Interviewer: Which surface of the target does this binder cover?

Designer: A helix face and the exposed strand edge beside it, on a DUF4351 domain-containing protein from Nocardia asteroides. All structures and changes in binding described here are computed, not measured.

Interviewer: The target sequence is: MSEPEALVTTADRLRAEGELRGRAEGEARGEVRGVVKTLLNQLRLKFGVVPEDVVETVRVADPDDLNRWAGQILTADTIEETLR

The starting 75-residue minibinder is: SELLFRDPDADISVYLNEDIPDHPGVDVHYRDRRGKRSIATLTKQNVAEHSGLVAELGRKSPRAREVILRTLAAL

Predicted structure:
Amino acid sequence: MSEPEALVTTADRLRAEGELRGRAEGEARGEVRGVVKTLLNQLRLKFGVVPEDVVETVRVADPDDLNRWAGQILTADTIEETLR
Amino acid sequence: SELLFRDPDADISVYLNEDIPDHPGVDVHYRDRRGKRSIATLTKQNVAEHSGLVAELGRKSPRAREVILRTLAAL
């Protein structure tokens, strides 16, 4: 009865690859959550009052939108202009 | 965030906000004059600029205003 060293070695590689992928995916999600948190903090500090639907819009936005909005907040006069 | 006070009749909730570096404060969930739900982030640094909102919140919920101001003074 011997799926011994070859199967165990293959299983070890698949497990190791899964762990590396999981870590990379977790780091990417953490980076997006960080950008969301930062943008919401900036909106809150700059504008003081943020509609709840805007908070949700930012929380679910694509990373490309988040990055564009982070630049636009520097010059926008309103939340609507920031999120255009 | 930590709920500090809720007034369900006025639809006002006050949460502690310590998530913004160097700007500890409160998040006040309320309904604006158009009926739209909004969040005001009030800090020691900006509360004077929002004195009209604080007065309006206090007319609807005197206890909410008290909690807001006492919390900001303690931070």
């Amino acid at each position: 009865m011997s799926e011994p060293e070859a199967l165990v070695t293959t299983a070890d590689r698949l497990r190791a690859e899964g762990e590396l992928r999981g870590r990379a995916e977790g780091e990417a999600r953490g980076e997006v959550r960080g950008v969301v948190k930062t943008l919401l903090n900036q909106l809150r500090l700059k504008f003081g009052v943020v509609p709840e639907d805007v908070v949700e819009t930012v929380r679910v936005a694509d990373p490309d939108d988040l990055n564009r909005w982070a630049g636009q907040i520097l010059t926008a006069d309103t939340i609507e202009e920031t999120l255009r | 965030s930590e709920l500090l006070f809720r007034d369900p009749d006025a639809d006002i909730s006050v949460y502690l906000n310590e998530d913004i570096p160097d700007h500890p404060g409160v998040d006040v969930h309320y309904r604006d004059r158009r009926g739209k739900r909004s969040i005001a982030t009030l800090t020691k640094q900006n509360v004077a600029e929002h004195s009209g909102l604080v007065a309006e919140l206090g007319r609807k919920s005197p206890r909410a205003r008290e909690v807001i101001l006492r919390t900001l003074a303690a931070l």

How do they meet?

Designer: The binder's fourth strand pairs with the target's edge, its Arg37, Ile39 and Thr41 making backbone hydrogen bonds to target Glu52, Val50 and Gly48. A binder loop covers Asn41 and Leu45 on the target helix.

Interviewer: What happens with H29N and Y30L?

Designer: In the binder's third strand, His29 hydrogen-bonds to target Glu52 and Tyr30 rests on target Val49. The pair is predicted to be strongly deleterious. No reliable bound arrangement emerges, so there are no new contacts to interpret, and neither change can be singled out.

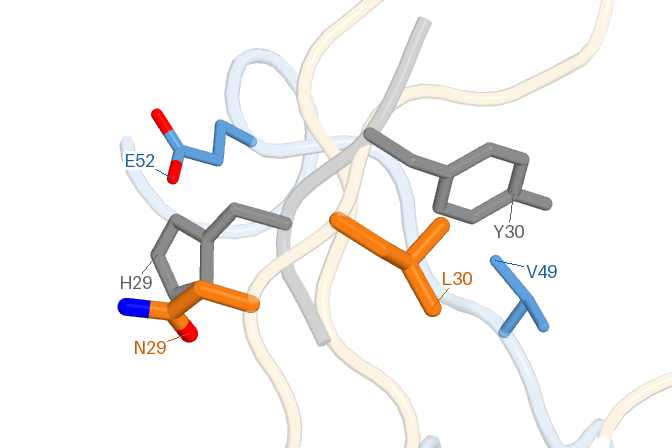
H29N and Y30L, with old side chains in gray, new ones in orange, and target Val49 and Glu52 in blue. Each close-up shows one of several predicted models, with close polar atoms joined by dashes; a bond that most other predictions lack is treated as absent in the text.

Interviewer: And H29F alone?

Designer: This also replaces the histidine bonded to target Glu52, and the calculation strongly disfavors it. Phenylalanine only grazes Glu52 and the binder shifts, gaining contacts with target Asn41 and Arg44 while its Arg37 loses a salt bridge to Glu52. The starting interface may be too lightly anchored to spare those polar links.

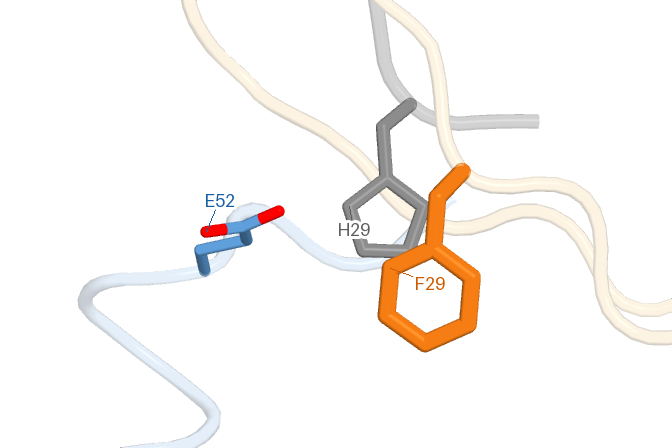
H29F beside target Glu52.

Interviewer: What about S38Q?

Designer: Binder Ser38, on the pairing strand, hardly reaches the target stretch from Val49 to Glu52. The variant is a better predicted binder and becomes the working design. Gln38 lies against target Val49 and Pro51, although binder Tyr30 leaves Val49. A side chain larger than serine probably covers this nonpolar patch better.

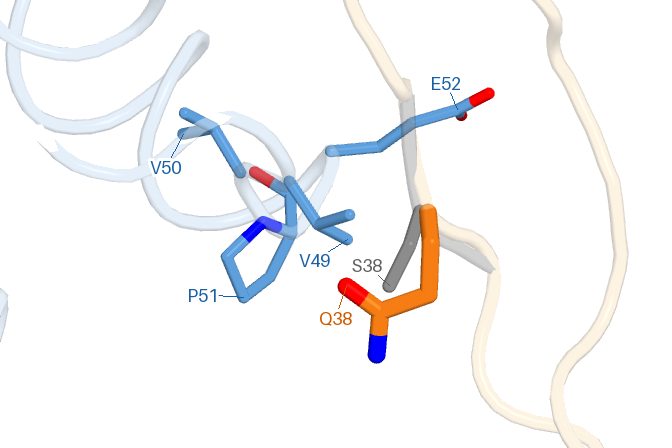
S38Q with target Val49, Val50, Pro51 and Glu52.

Interviewer: How does T41L compare with that working design?

Designer: Binder Thr41 leans on target Arg44, besides its backbone bond to Gly48. The change is predicted to be neutral and is not kept. Leucine also reaches target Leu45, and binder Asp19 and Asp27 gain salt bridges to target Lys37 and Arg44. Extra contacts evidently need not improve a prediction.

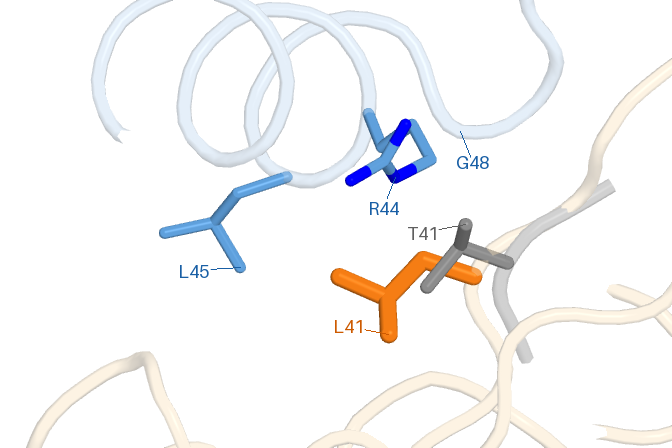
T41L with target Arg44, Leu45 and Gly48.

Interviewer: What do P21E and A40T do?

Designer: Binder Pro21, in the loop, skims target Asn41, while Ala40 on the pairing strand skims target Gly48 and Val49. The result is a much poorer predicted binder. Glu21 finds no lasting partner, and Thr40 touches Val49 and bonds to the Gly48 backbone. Despite new polar links to the helix, binder Thr41 loses its Gly48 bond, and binder His23 and Lys36 lose their holds on target Leu45 and Asp53. Disturbed strand pairing may contribute.

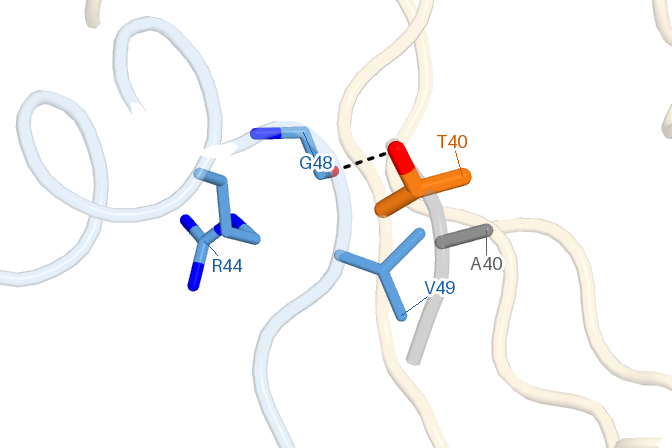
A40T near target Arg44, Gly48 and Val49.

Interviewer: And I20M with T41F?

Designer: Binder Ile20 sits on target Asn41 and Leu45, and Thr41 on target Arg44. The calculation favors the pair, and both join the working design. Met20 keeps the same partners, while Phe41 spans Arg44 and Leu45 with its backbone bond intact. Binder Asp19 and Asp27 form salt bridges to target Lys37 and Arg44. Leucine brings similar contacts without benefit, so the broad ring may fit better, though this variant cannot separate the two changes.

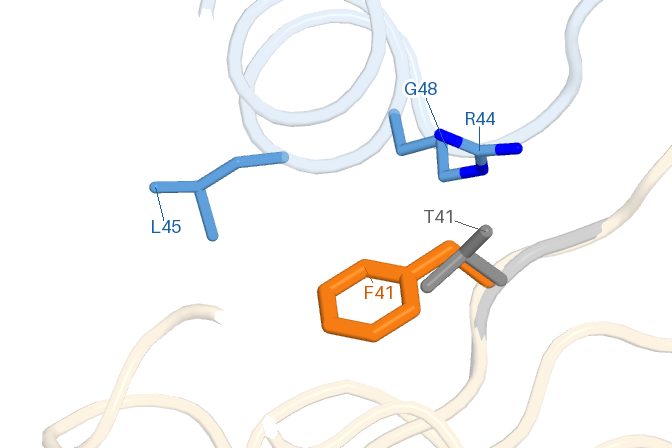
T41F with target Arg44, Leu45 and Gly48.

Interviewer: What comes of H23V with H29F?

Designer: Binder His23 contacts target Leu45, and His29 bonds to target Glu52. Predicted binding is about unchanged, so the working design stays. Val23 still meets Leu45, though binder Phe41 no longer does, and Phe29 lies against Glu52. Since H29F is so costly in the starting design, its effect appears to depend on the surrounding interface.

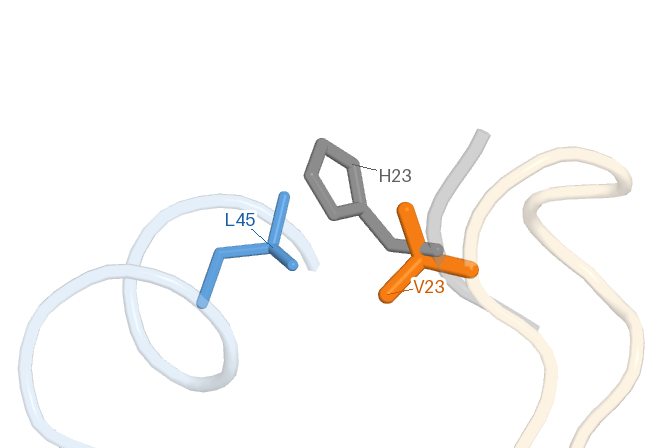
H23V beside target Leu45.

Interviewer: How about D19N and F41M?

Designer: Binder Asp19 forms a salt bridge with target Lys37 and a hydrogen bond with target Asn41, while Phe41 covers target Arg44 and Leu45. This variant is heavily disfavored. Asn19 still touches Lys37 but loses both polar links, and Met41 keeps the ring's partners. The missing charge, the missing ring or both could be responsible.

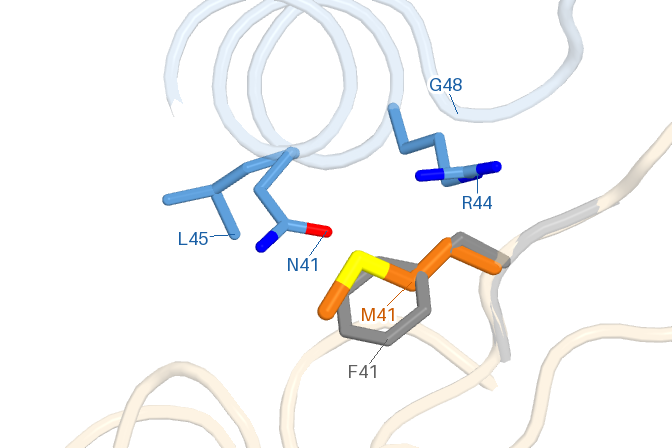
F41M among target Asn41, Arg44, Leu45 and Gly48.

Interviewer: What about Q38V with A40S?

Designer: Binder Gln38 covers target Val49 and Pro51, and Ala40 only brushes target Gly48 and Val49. The pair comes out neutral in the calculation and is not adopted. Val38 covers the same patch and Ser40 remains marginal, suggesting that position 38 supplies nonpolar contact and does not need glutamine's amide.

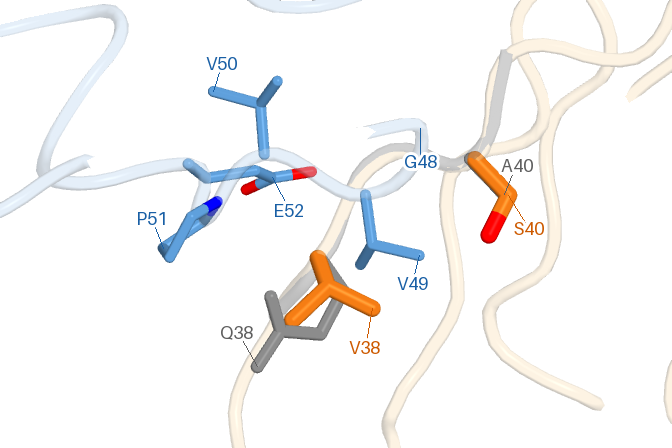
Q38V and A40S along target Gly48 to Glu52.

Interviewer: And K36L with I39G?

Designer: Binder Lys36 touches target Pro51 and pairs with Asp53; binder Ile39 touches target Glu52 and bonds to the Val50 backbone. The calculation shows no real preference, and neither change is kept. Leu36 has no stable contact, while Gly39 retains only the backbone bond. That bond, which needs no side chain, may be what matters here.

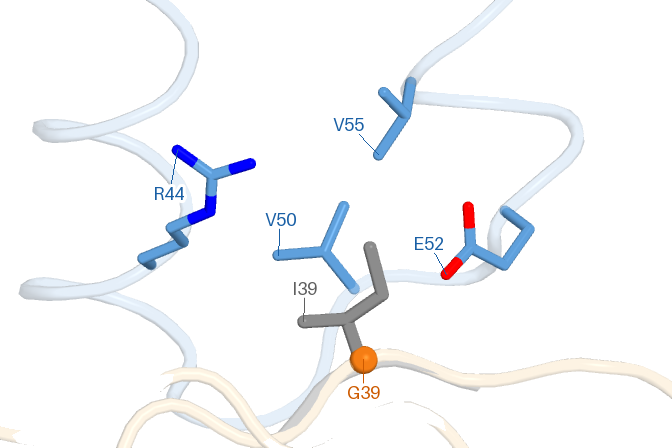
I39G with target Arg44, Val50, Glu52 and Val55.

Interviewer: What happens with M20I and Q38M?

Designer: Binder Met20 rests on target Asn41 and Leu45, and Gln38 on target Val49 and Pro51. The variant is predicted to be neutral, leaving the working design as it is. Both replacements keep those partners. The tolerated return to isoleucine hints that Phe41 supplies most of the gain from I20M with T41F.

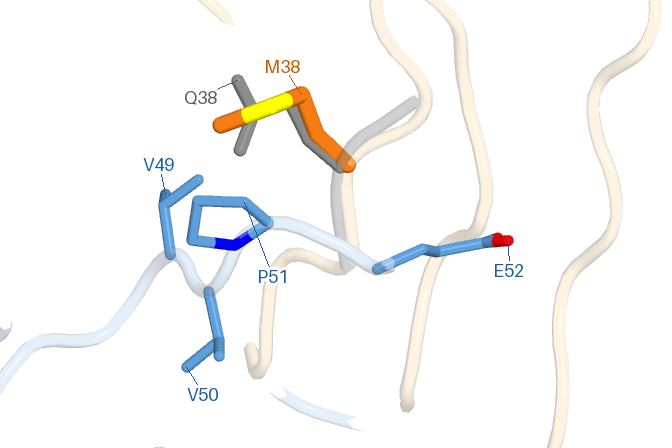
Q38M with target Val49, Val50, Pro51 and Glu52.

Interviewer: How do Q38A and F41H fare?

Designer: They replace the glutamine over target Val49 and Pro51 and the phenylalanine over target Arg44 and Leu45. This is a far poorer predicted binder. Ala38 scarcely reaches its patch, whereas His41 keeps the old contacts with a smaller, more polar ring. Binder His29 loses its bond to target Glu52, and Lys36 loses target Pro51 and Asp53. Reduced nonpolar coverage at either changed position is a plausible cause.

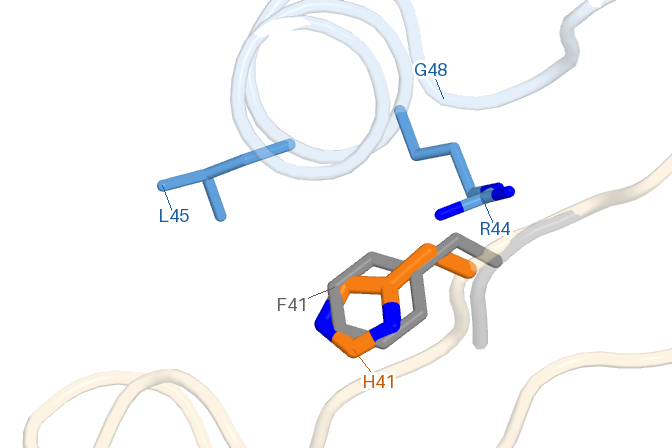
F41H with target Arg44, Leu45 and Gly48.

Interviewer: And H23Y with F41Y?

Designer: Binder His23 and Phe41 both contact target Leu45, and Phe41 also meets target Arg44. The pair is predicted to be deleterious, though less severely than the previous variant. Both tyrosines keep those contacts, but binder Asp19 loses its salt bridge to target Lys37. Added bulk or a hydroxyl at either position might nudge the loop.

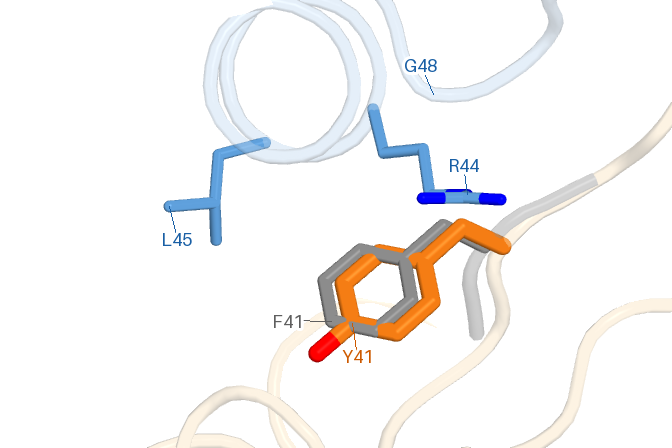
F41Y with target Arg44, Leu45 and Gly48.

Interviewer: What does H23V do by itself?

Designer: It replaces the loop histidine lying against target Leu45. The change is neither favored nor disfavored, and is not carried forward. Valine makes the same contact, so the histidine ring seems dispensable.

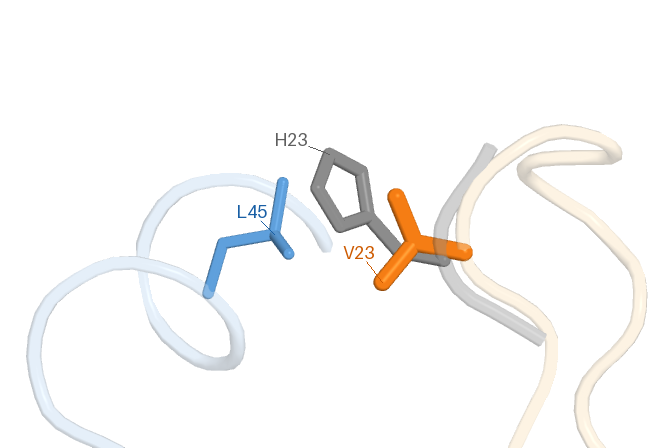
H23V next to target Leu45.

Interviewer: And Q38M by itself?

Designer: Binder Gln38 lies over target Val49 and Pro51. The variant is an equally good predicted binder, and glutamine stays. Methionine covers both residues, as valine does, supporting the idea that sufficient bulk matters more here than polarity.

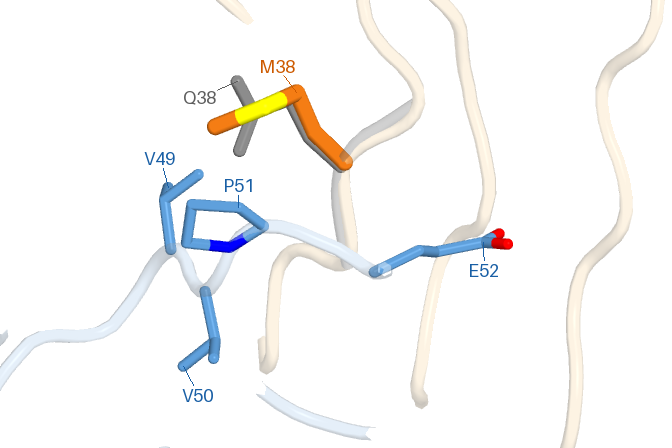
Q38M along target Val49 to Glu52.

Interviewer: What about D19S with F41V?

Designer: Binder Asp19 engages target Lys37 and Asn41, and Phe41 spans target Arg44 and Leu45. The calculation strongly disfavors the combination. Ser19 keeps only the Asn41 hydrogen bond, Val41 falls short of Leu45, and binder Asp27 loses Arg44. Lost salt bridges and thinner coverage of the helix could each contribute.

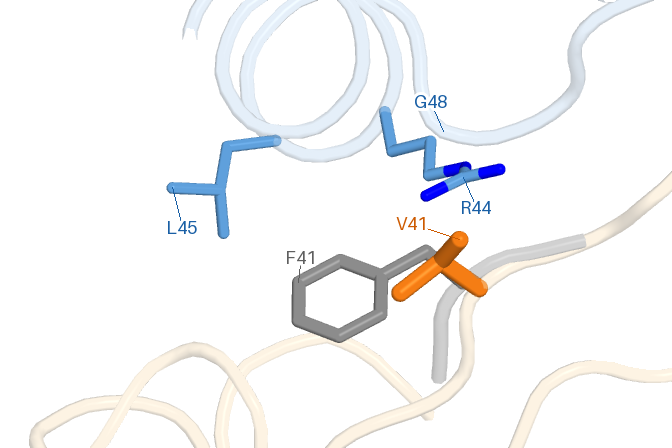
F41V with target Arg44, Leu45 and Gly48.

Interviewer: How about M20F with A64L?

Designer: Binder Met20 contacts target Asn41 and Leu45, while Ala64, in the binder's second helix, has no persistent target contact. Together the changes are predicted to be highly deleterious. Phe20 keeps the same partners, Leu64 stays off the target, and binder Asp19 leans on target Asn41 instead of Lys37. These contacts do not explain so large a loss.

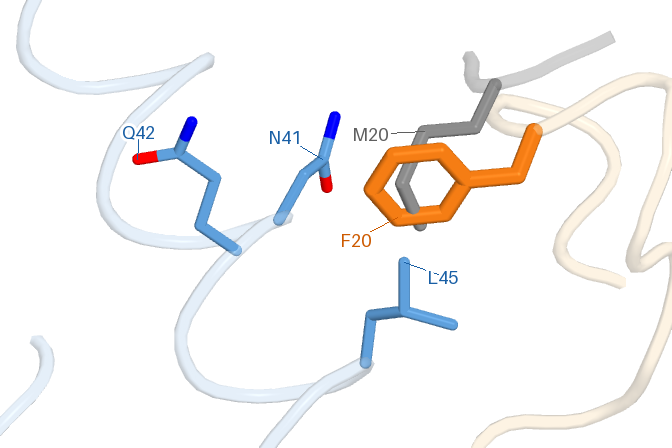
M20F with target Asn41, Gln42 and Leu45.

Interviewer: Which design is best overall?

Designer: The working design carrying I20M, S38Q and T41F, a far better predicted binder than the start, with a confidently modelled interface. Its sequence is: SELLFRDPDADISVYLNEDMPDHPGVDVHYRDRRGKRQIAFLTKQNVAEHSGLVAELGRKSPRAREVILRTLAAL

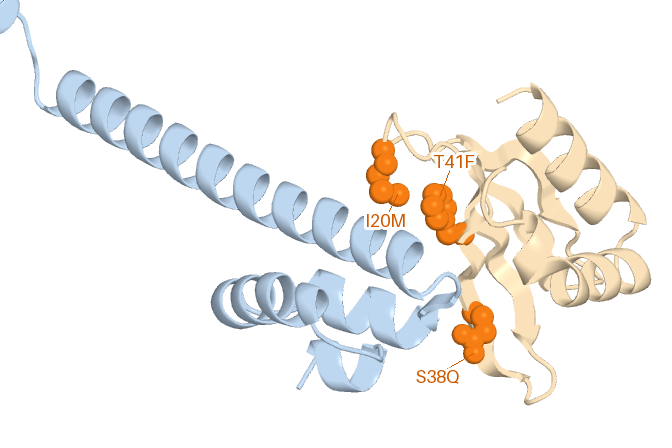
The final complex, with the target pale blue, the binder pale orange and side chains that differ from the start as orange spheres.

Interviewer: So what does this target want from a binder?

Designer: The predictions favor a strand whose backbone at binder positions 37, 39 and 41 pairs with target Glu52, Val50 and Gly48. Binder position 38 should be large enough to cover target Val49 and Pro51, as glutamine, valine and methionine are. At binder position 41, they favor phenylalanine across target Arg44 and Leu45.

Along the helix, favored designs place methionine or isoleucine at binder position 20, over target Asn41 and Leu45, and set acidic Asp19 and Asp27 opposite target Lys37 and Arg44. The side chains at binder positions 23, 36 and 39 look more forgiving, while replacing His29 depends on context.

The predictions argue against removing the charge at binder position 19, shrinking 38 to alanine, or swapping Phe41 for a smaller or more polar residue, as well as P21E with A40T and M20F with A64L. All those warnings come from paired changes, so each residue's share remains uncertain.